# Mutating a minibinder against a putative restriction endonuclease domain

The target is a putative restriction endonuclease domain-containing protein from Oscillatoriophycideae.

Target sequence: MLQTPTTPESQTLLLELPTSIALSVTPEQFTALAAANRDLRLERTSQGELIVNPPAGWETGEQNWKIAGELYLWWRNTGEIGKVFDSSTGFTLPNGAIRSPDASWVSQNRWEALTPEDKITFPKICPDFVVVYNQQSRQDLSNQLQNAFT

Starting binder sequence: MPRREPVTFDRGDYEFIFFLDPDNEIEPEPYGDNLLLRFPNGSMFLIFEDGSMKLLTEDEARYFQ

This is the structural model for those sequences.
Amino acid sequence: MLQTPTTPESQTLLLELPTSIALSVTPEQFTALAAANRDLRLERTSQGELIVNPPAGWETGEQNWKIAGELYLWWRNTGEIGKVFDSSTGFTLPNGAIRSPDASWVSQNRWEALTPEDKITFPKICPDFVVVYNQQSRQDLSNQLQNAFT
Amino acid sequence: MPRREPVTFDRGDYEFIFFLDPDNEIEPEPYGDNLLLRFPNGSMFLIFEDGSMKLLTEDEARYFQ
């Protein structure tokens, strides 16, 4: 008896990658994956490798919230100039990476210089102020942000 | 068009990274074991040794003017 999978959304397949294997995706493929997997914290390296981040632990989550809150208060109290973003925001960096700092700010002038196309989904910009929680495994994020224009 | 080299500071488990340019002169200054950041509008953050960050009040910021 022959059966075909029957779902309007298809059956969901969960793929667990060994740490020794990296999946490479184009920026367009990354965007599609991120849209399909909104509960995952996905990033892309400058080499195109897909990164799946675990949830933050409670201590990091509390401290990240407070840092983002202080940045928000600054922005709110100083005329709401530029844009502030939390850890869920991805930025398309000039070196091709798509990364999510834990908190960030983009100056008004640089934000206004972006075309509407540059702003779609993951803005094509490296923020002007960035905070990154550094676990050992995320040291490369800081280096990619520092090298985004090299 | 190249940007200025990024400025990076580590405090606790956090790294604070910013890019200097004419419209966005964030100026870092060590203050004991902490870091004082001055933003272009005169606002200031104090970043503590453990990586926590506090926006200074206007009265506090005037102390550092």

All structures and binding effects here are computed predictions, not experimental measurements.

## The paired strands and the helical face

Problem: In step 1, binder F16 and F18 rest against V131 and F129 on a target strand. Is F16W/F18D predicted to make the binder stick better?

Solution: No, predicted binding is far worse, and the variant cannot be placed reliably on the target. Tryptophan adds bulk and aspartate brings a charge to a hydrophobic contact. Either could be responsible.

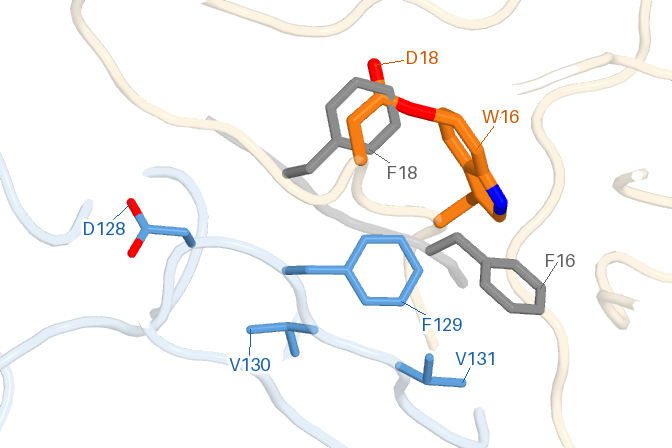
F16W/F18D on the incumbent's pose near target D128, F129, V130 and V131, with old side chains gray, new ones orange and target residues blue. Dashes in these pictures mark polar contacts in a single prediction; a bond that most other predictions lack is treated as absent in the text.

Problem: Binder L55 lies against L73 and W74 on a target helix, with a backbone hydrogen bond to E70. What happens to binding in step 2, L55Y?

Solution: It likely goes up, and L55Y becomes the incumbent, the best design so far. Tyrosine keeps those interactions and adds contact with target E70 and N77, while binder F45 leaves E70. The larger ring probably covers more of the helix.

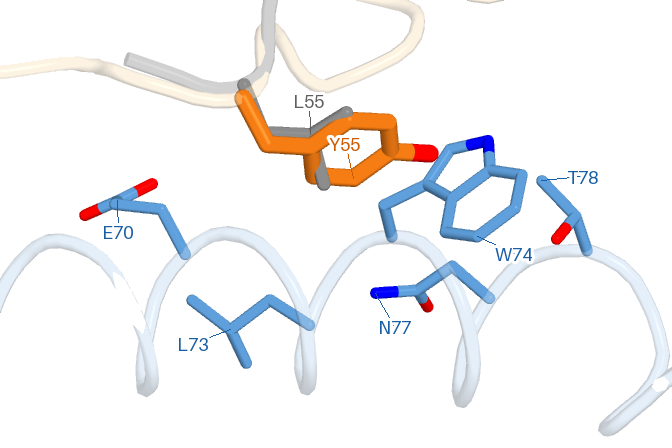
L55Y beside target E70, L73, W74, N77 and T78.

Problem: Binder E15 pairs its backbone with target V132 and hydrogen-bonds to S142 and Q146. In step 3, is E15Q binding stronger or weaker?

Solution: Neither; it is predicted to be about equal, so E15 stays. Glutamine keeps only the backbone pairing, and binder R4 gains contact with target F149. The lost hydrogen bonds seem to contribute little.

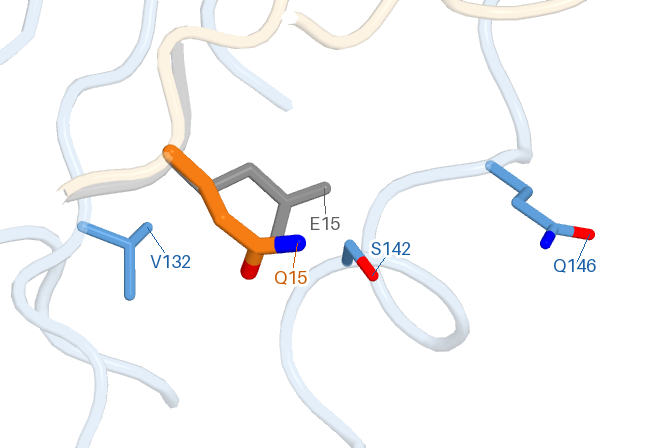
E15Q with target V132, S142 and Q146.

Problem: Binder T8 touches target Q146. Binder Y14 sits among Q63, N64, I67, V131 and Y133, hydrogen-bonding to N64, while binder I17 pairs its backbone with V130 and touches S142 and L145. Does step 4, T8N/Y14M/I17P, weaken or strengthen the association?

Solution: It weakens the predicted association greatly, leaving no dependable bound structure. Proline lacks the amide hydrogen used in strand pairing, and methionine lacks tyrosine's ring and hydroxyl. Both are plausible causes, but no mutation is isolated.

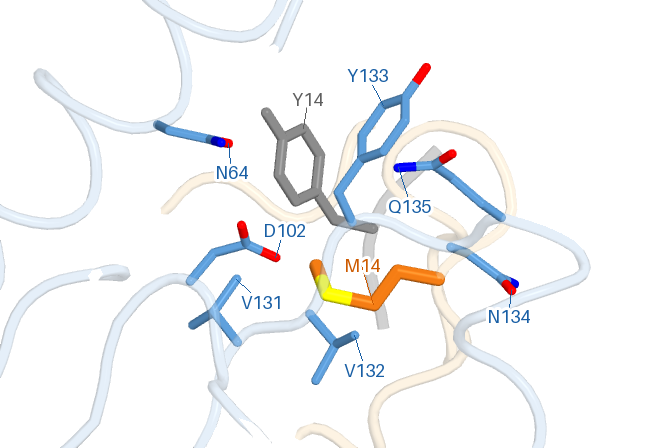
Y14M on the incumbent's pose, with target residues including N64, V131, V132 and Y133.

Problem: Binder D13, in a loop, touches target Y133 and makes a backbone hydrogen bond with N134. What is the expected affinity change in step 5, D13S?

Solution: None to speak of, and the incumbent stands. Serine preserves both interactions, though binder Y55 slips away from target E70. The charge at position 13 appears dispensable.

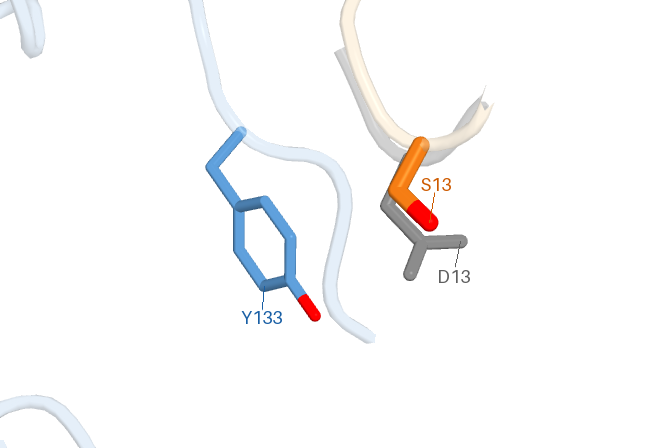
D13S next to target Y133.

Problem: Binder Y55 covers target E70, L73, W74 and N77. Is the step 6 variant, Y55Q, a weaker or stronger partner?

Solution: Much weaker, the prediction suggests. Glutamine only grazes E70, L73 and W74, and binder M53 loses target I67. New contacts elsewhere, including binder D23 to target N109, do not compensate. With tyrosine ahead of leucine and far ahead of glutamine, this patch seems to want a broad, largely nonpolar side chain.

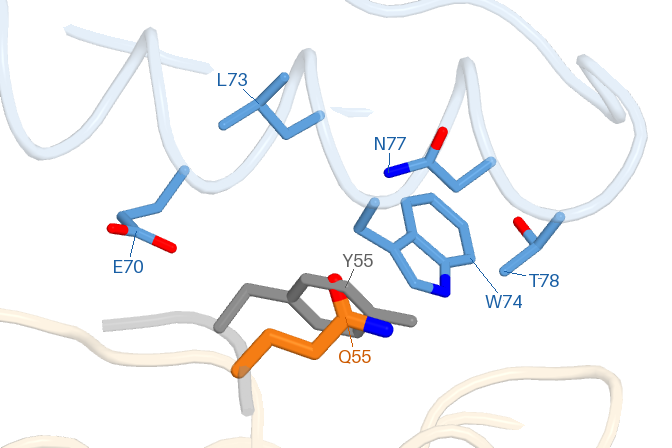
Y55Q against target E70, L73, W74, N77 and T78.

## In and around the binder's sheet

Problem: Binder L20 belongs to the pairing strand but has no lasting contact with the target. Does step 7, L20M, make the binder stick better?

Solution: No, predicted binding stays roughly where it was, and L20 remains. Methionine does not engage the target either, so this exchange of hydrophobic residues probably leaves the interface alone.

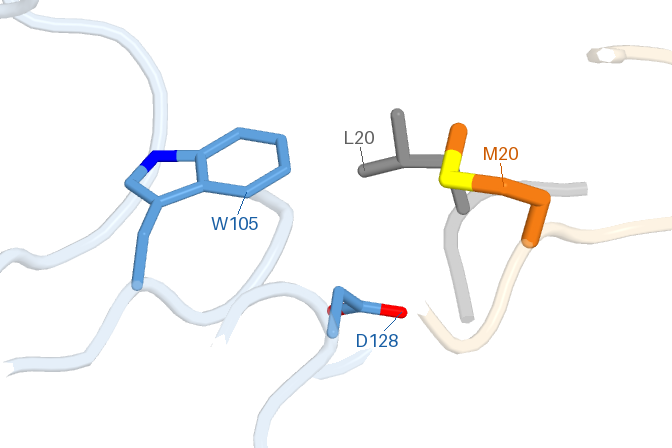
L20M with nearby target W105 and D128.

Problem: Binder S43 hydrogen-bonds to target W74. What happens to binding with S43N in step 8?

Solution: It likely goes down, so serine stays. Asparagine touches W74 but loses the hydrogen bond. Binder K54 replaces Y55 against target E70, and binder F16 gains F129. A small hydroxyl may suit the space beside W74 better than a longer amide.

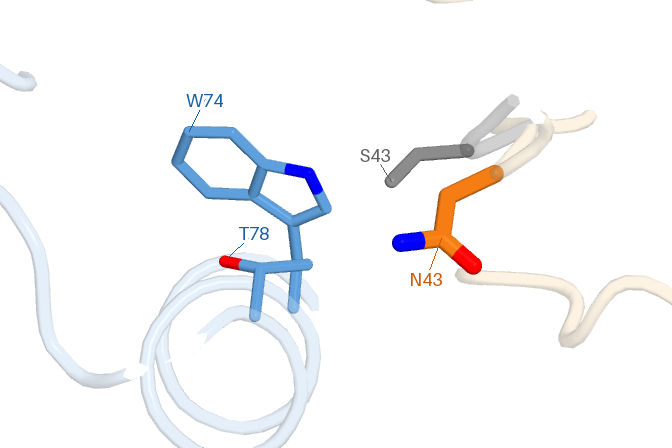
S43N beside target W74 and T78.

Problem: Binder F16 leans on target V131. In step 9, is binding stronger or weaker with F16W alone?

Solution: Neither; the prediction is about equal, and F16 is kept. Tryptophan reaches target F129 as well as V131, to no evident benefit. Its tolerance here points to F18D as the likelier cause of the step 1 result, although that mutation is not tested alone.

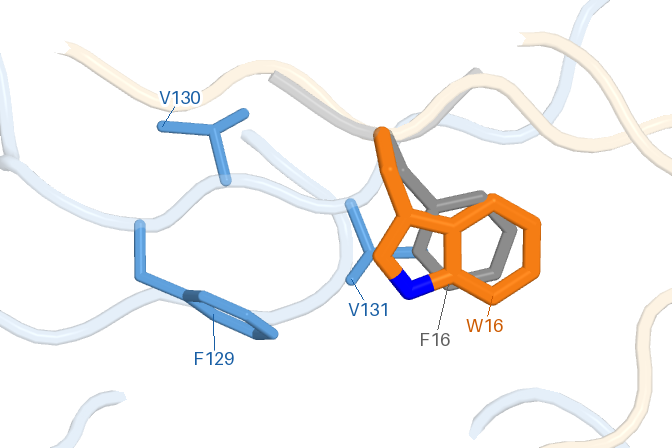
F16W over target F129, V130 and V131.

Problem: Binder L20 stays clear of the target, and binder G51 just brushes target I67. Does step 10, L20K/G51K, weaken or strengthen the association?

Solution: It weakens it sharply in the prediction, which finds no trustworthy binding arrangement. Lysine could disturb the binder's fold at position 20, or be too large where glycine sat. The two effects cannot be separated.

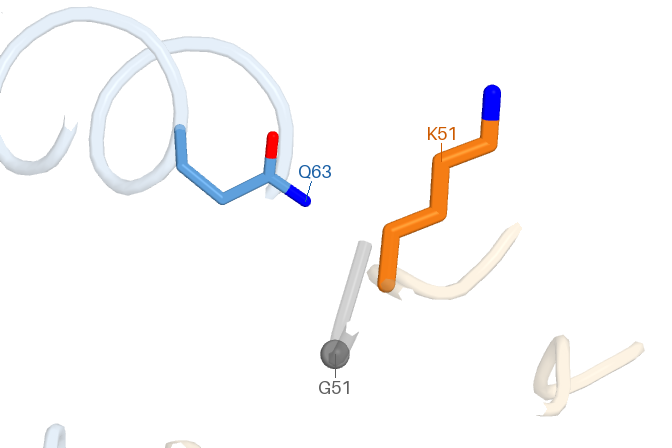
G51K near target Q63.

Problem: Binder D10, on the first strand, makes only glancing contact with target N134. What affinity change is expected from D10K in step 11?

Solution: An increase, and the incumbent now carries D10K. Lysine forms no persistent target contact. Elsewhere, binder T8 hydrogen-bonds to target Q146, binder E15 meets N134, and binder D21 approaches the like-charged D128. The benefit may be indirect, perhaps from easing the binder's net negative charge.

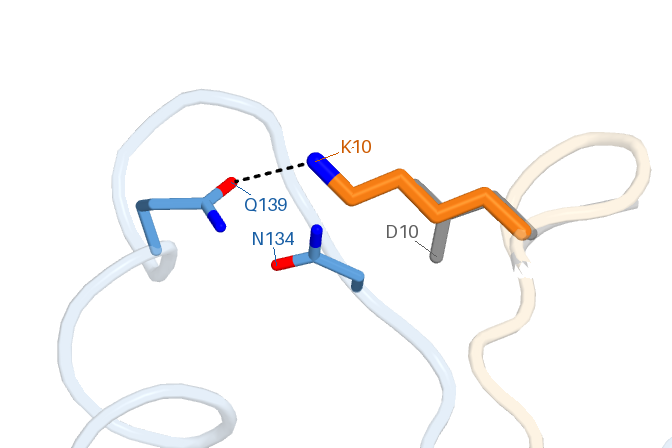
D10K with target N134 and Q139.

Problem: Binder D21 sits in a loop close to target D128, another negative charge. Is the step 12 variant, D21I, a weaker or stronger partner?

Solution: Weaker, by prediction, so D21 stays. Isoleucine removes the charge pairing but finds no contact of its own, and binder E15 loses target N134. The contacts do not fully explain this; aspartate may help shape the loop.

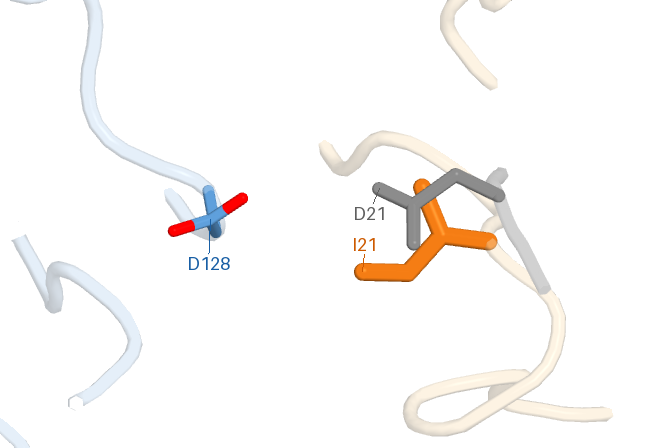
D21I near target D128.

## The binder's ends and the rim of the interface

Problem: Binder P2 is free of the target, and binder F45 touches target L71 and W74. Binder E15 pairs with V132, touches N134 and hydrogen-bonds to S142. Does step 13, P2E/E15D/F45I, make the binder stick better?

Solution: Yes, it improves predicted binding, and all three mutations enter the incumbent. D15 preserves the glutamate's interactions, I45 touches only W74, and E2 has no stable partner. Binder I26 gains target W105, and binder M53 takes over E70 from Y55. The surfaces may fit together better, but no single mutation can be credited.

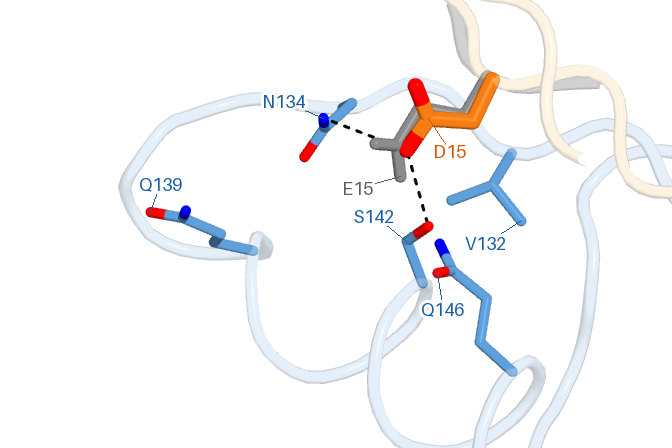
E15D with target V132, N134, Q139, S142 and Q146.

Problem: Binder P6 touches target Q146, while binder F48 has no regular target contact. What happens to binding in step 14, P6V/F48Y?

Solution: It likely goes up, making this the incumbent. V6 still touches Q146, and Y48 remains off the target. Binder E2 now forms a salt bridge with target R110 and touches F149, binder R4 reaches C126, and binder D21 moves away from D128. Valine favors strands and might help the N-terminus settle, but its effect cannot be separated from that of F48Y.

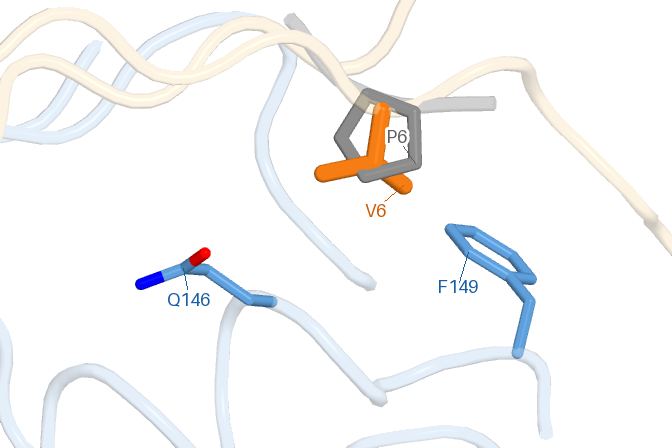
P6V beside target Q146 and F149.

Problem: Binder F64 lies in the C-terminal helix, away from the target. In step 15, is F64Y binding stronger or weaker?

Solution: Neither; it is modelled as about equal, and F64 stays. Binder M53 gains target F129, but the added hydroxyl seems too remote to matter.

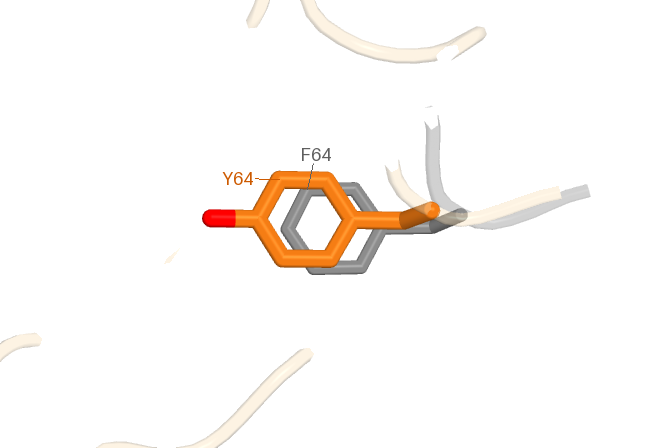
F64Y, with no target residue close enough to be drawn.

Problem: Binder I26, in a loop, rests on target W105. Does step 16, I26L, weaken or strengthen the association?

Solution: It is predicted to do neither, so the incumbent stands. Leucine keeps the W105 contact, and binder F39 joins it there. Either aliphatic shape apparently suits the ring.

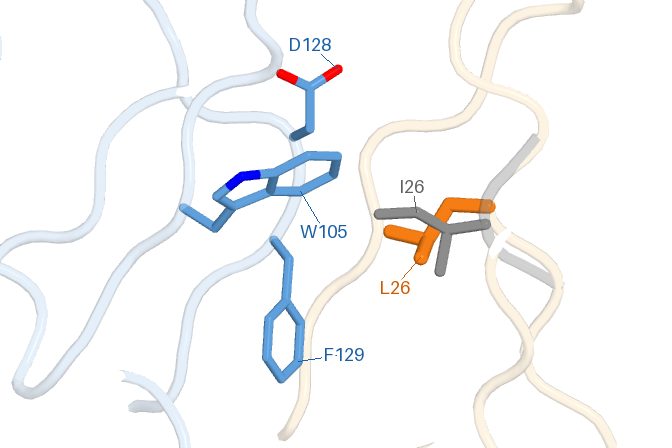
I26L with target W105, D128 and F129.

Problem: Binder R3 hydrogen-bonds to the backbone of target F149, and binder G42 makes no sustained target contact. What is the expected affinity change in step 17, R3K/G42D?

Solution: None to speak of, and neither mutation is kept. K3 only skims F149, and D42 stays off the target. Unless the mutations offset each other, the arginine's hydrogen bond probably matters little.

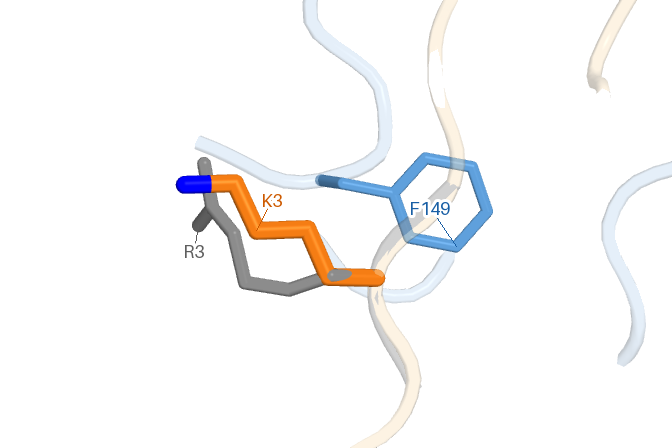
R3K near target F149.

## The whole interface

The best design is the step 14 incumbent, P2E/P6V/D10K/E15D/F45I/F48Y/L55Y. Its interface is modelled with confidence, and it is predicted to bind far better than the starting design.

Final binder sequence: MERREVVTFKRGDYDFIFFLDPDNEIEPEPYGDNLLLRFPNGSMILIYEDGSMKYLTEDEARYFQ

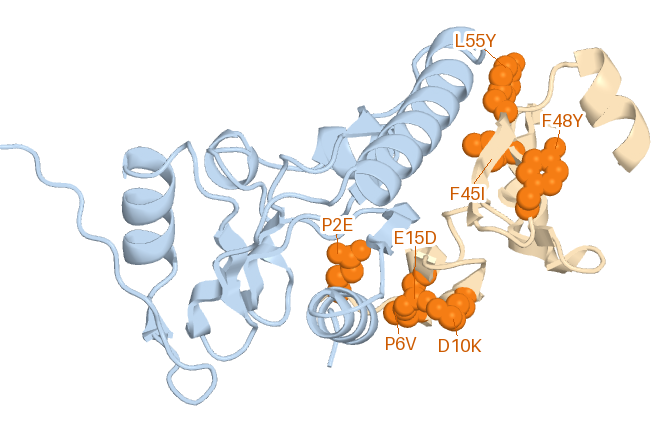
The final complex, with the target pale blue, the binder pale orange and side chains that differ from the start as orange spheres.

The predictions favor a binder strand that pairs with the target's, joining binder positions 15, 17 and 19 to target V132, V130 and D128. Hydrophobic side chains line this pairing: binder Y14 beside target I67 and Y133, F16 and F18 over F129, and I17 and F19 against V130. Position 16 accepts either phenylalanine or tryptophan.

On the target's helical face, the predictions favor tyrosine at binder position 55 against L73, W74 and N77, and serine at 43 to hydrogen-bond with W74. Binder F39, I45 and M53 supply further nonpolar cover. At the rim, they favor lysine over aspartate at binder position 10 and aspartate over isoleucine at 21. In the final model, binder E2 and D21 form salt bridges with target R110, as binder R4 does with D128. Positions 13, 15 and 26 tolerate modest changes.

The predictions argue against glutamine at binder position 55, asparagine at 43 and isoleucine at 21. Less certainly, because these appear only in combinations, they also discourage charge at 18, proline at 17, loss of the ring at 14, and lysine at 20 or 51.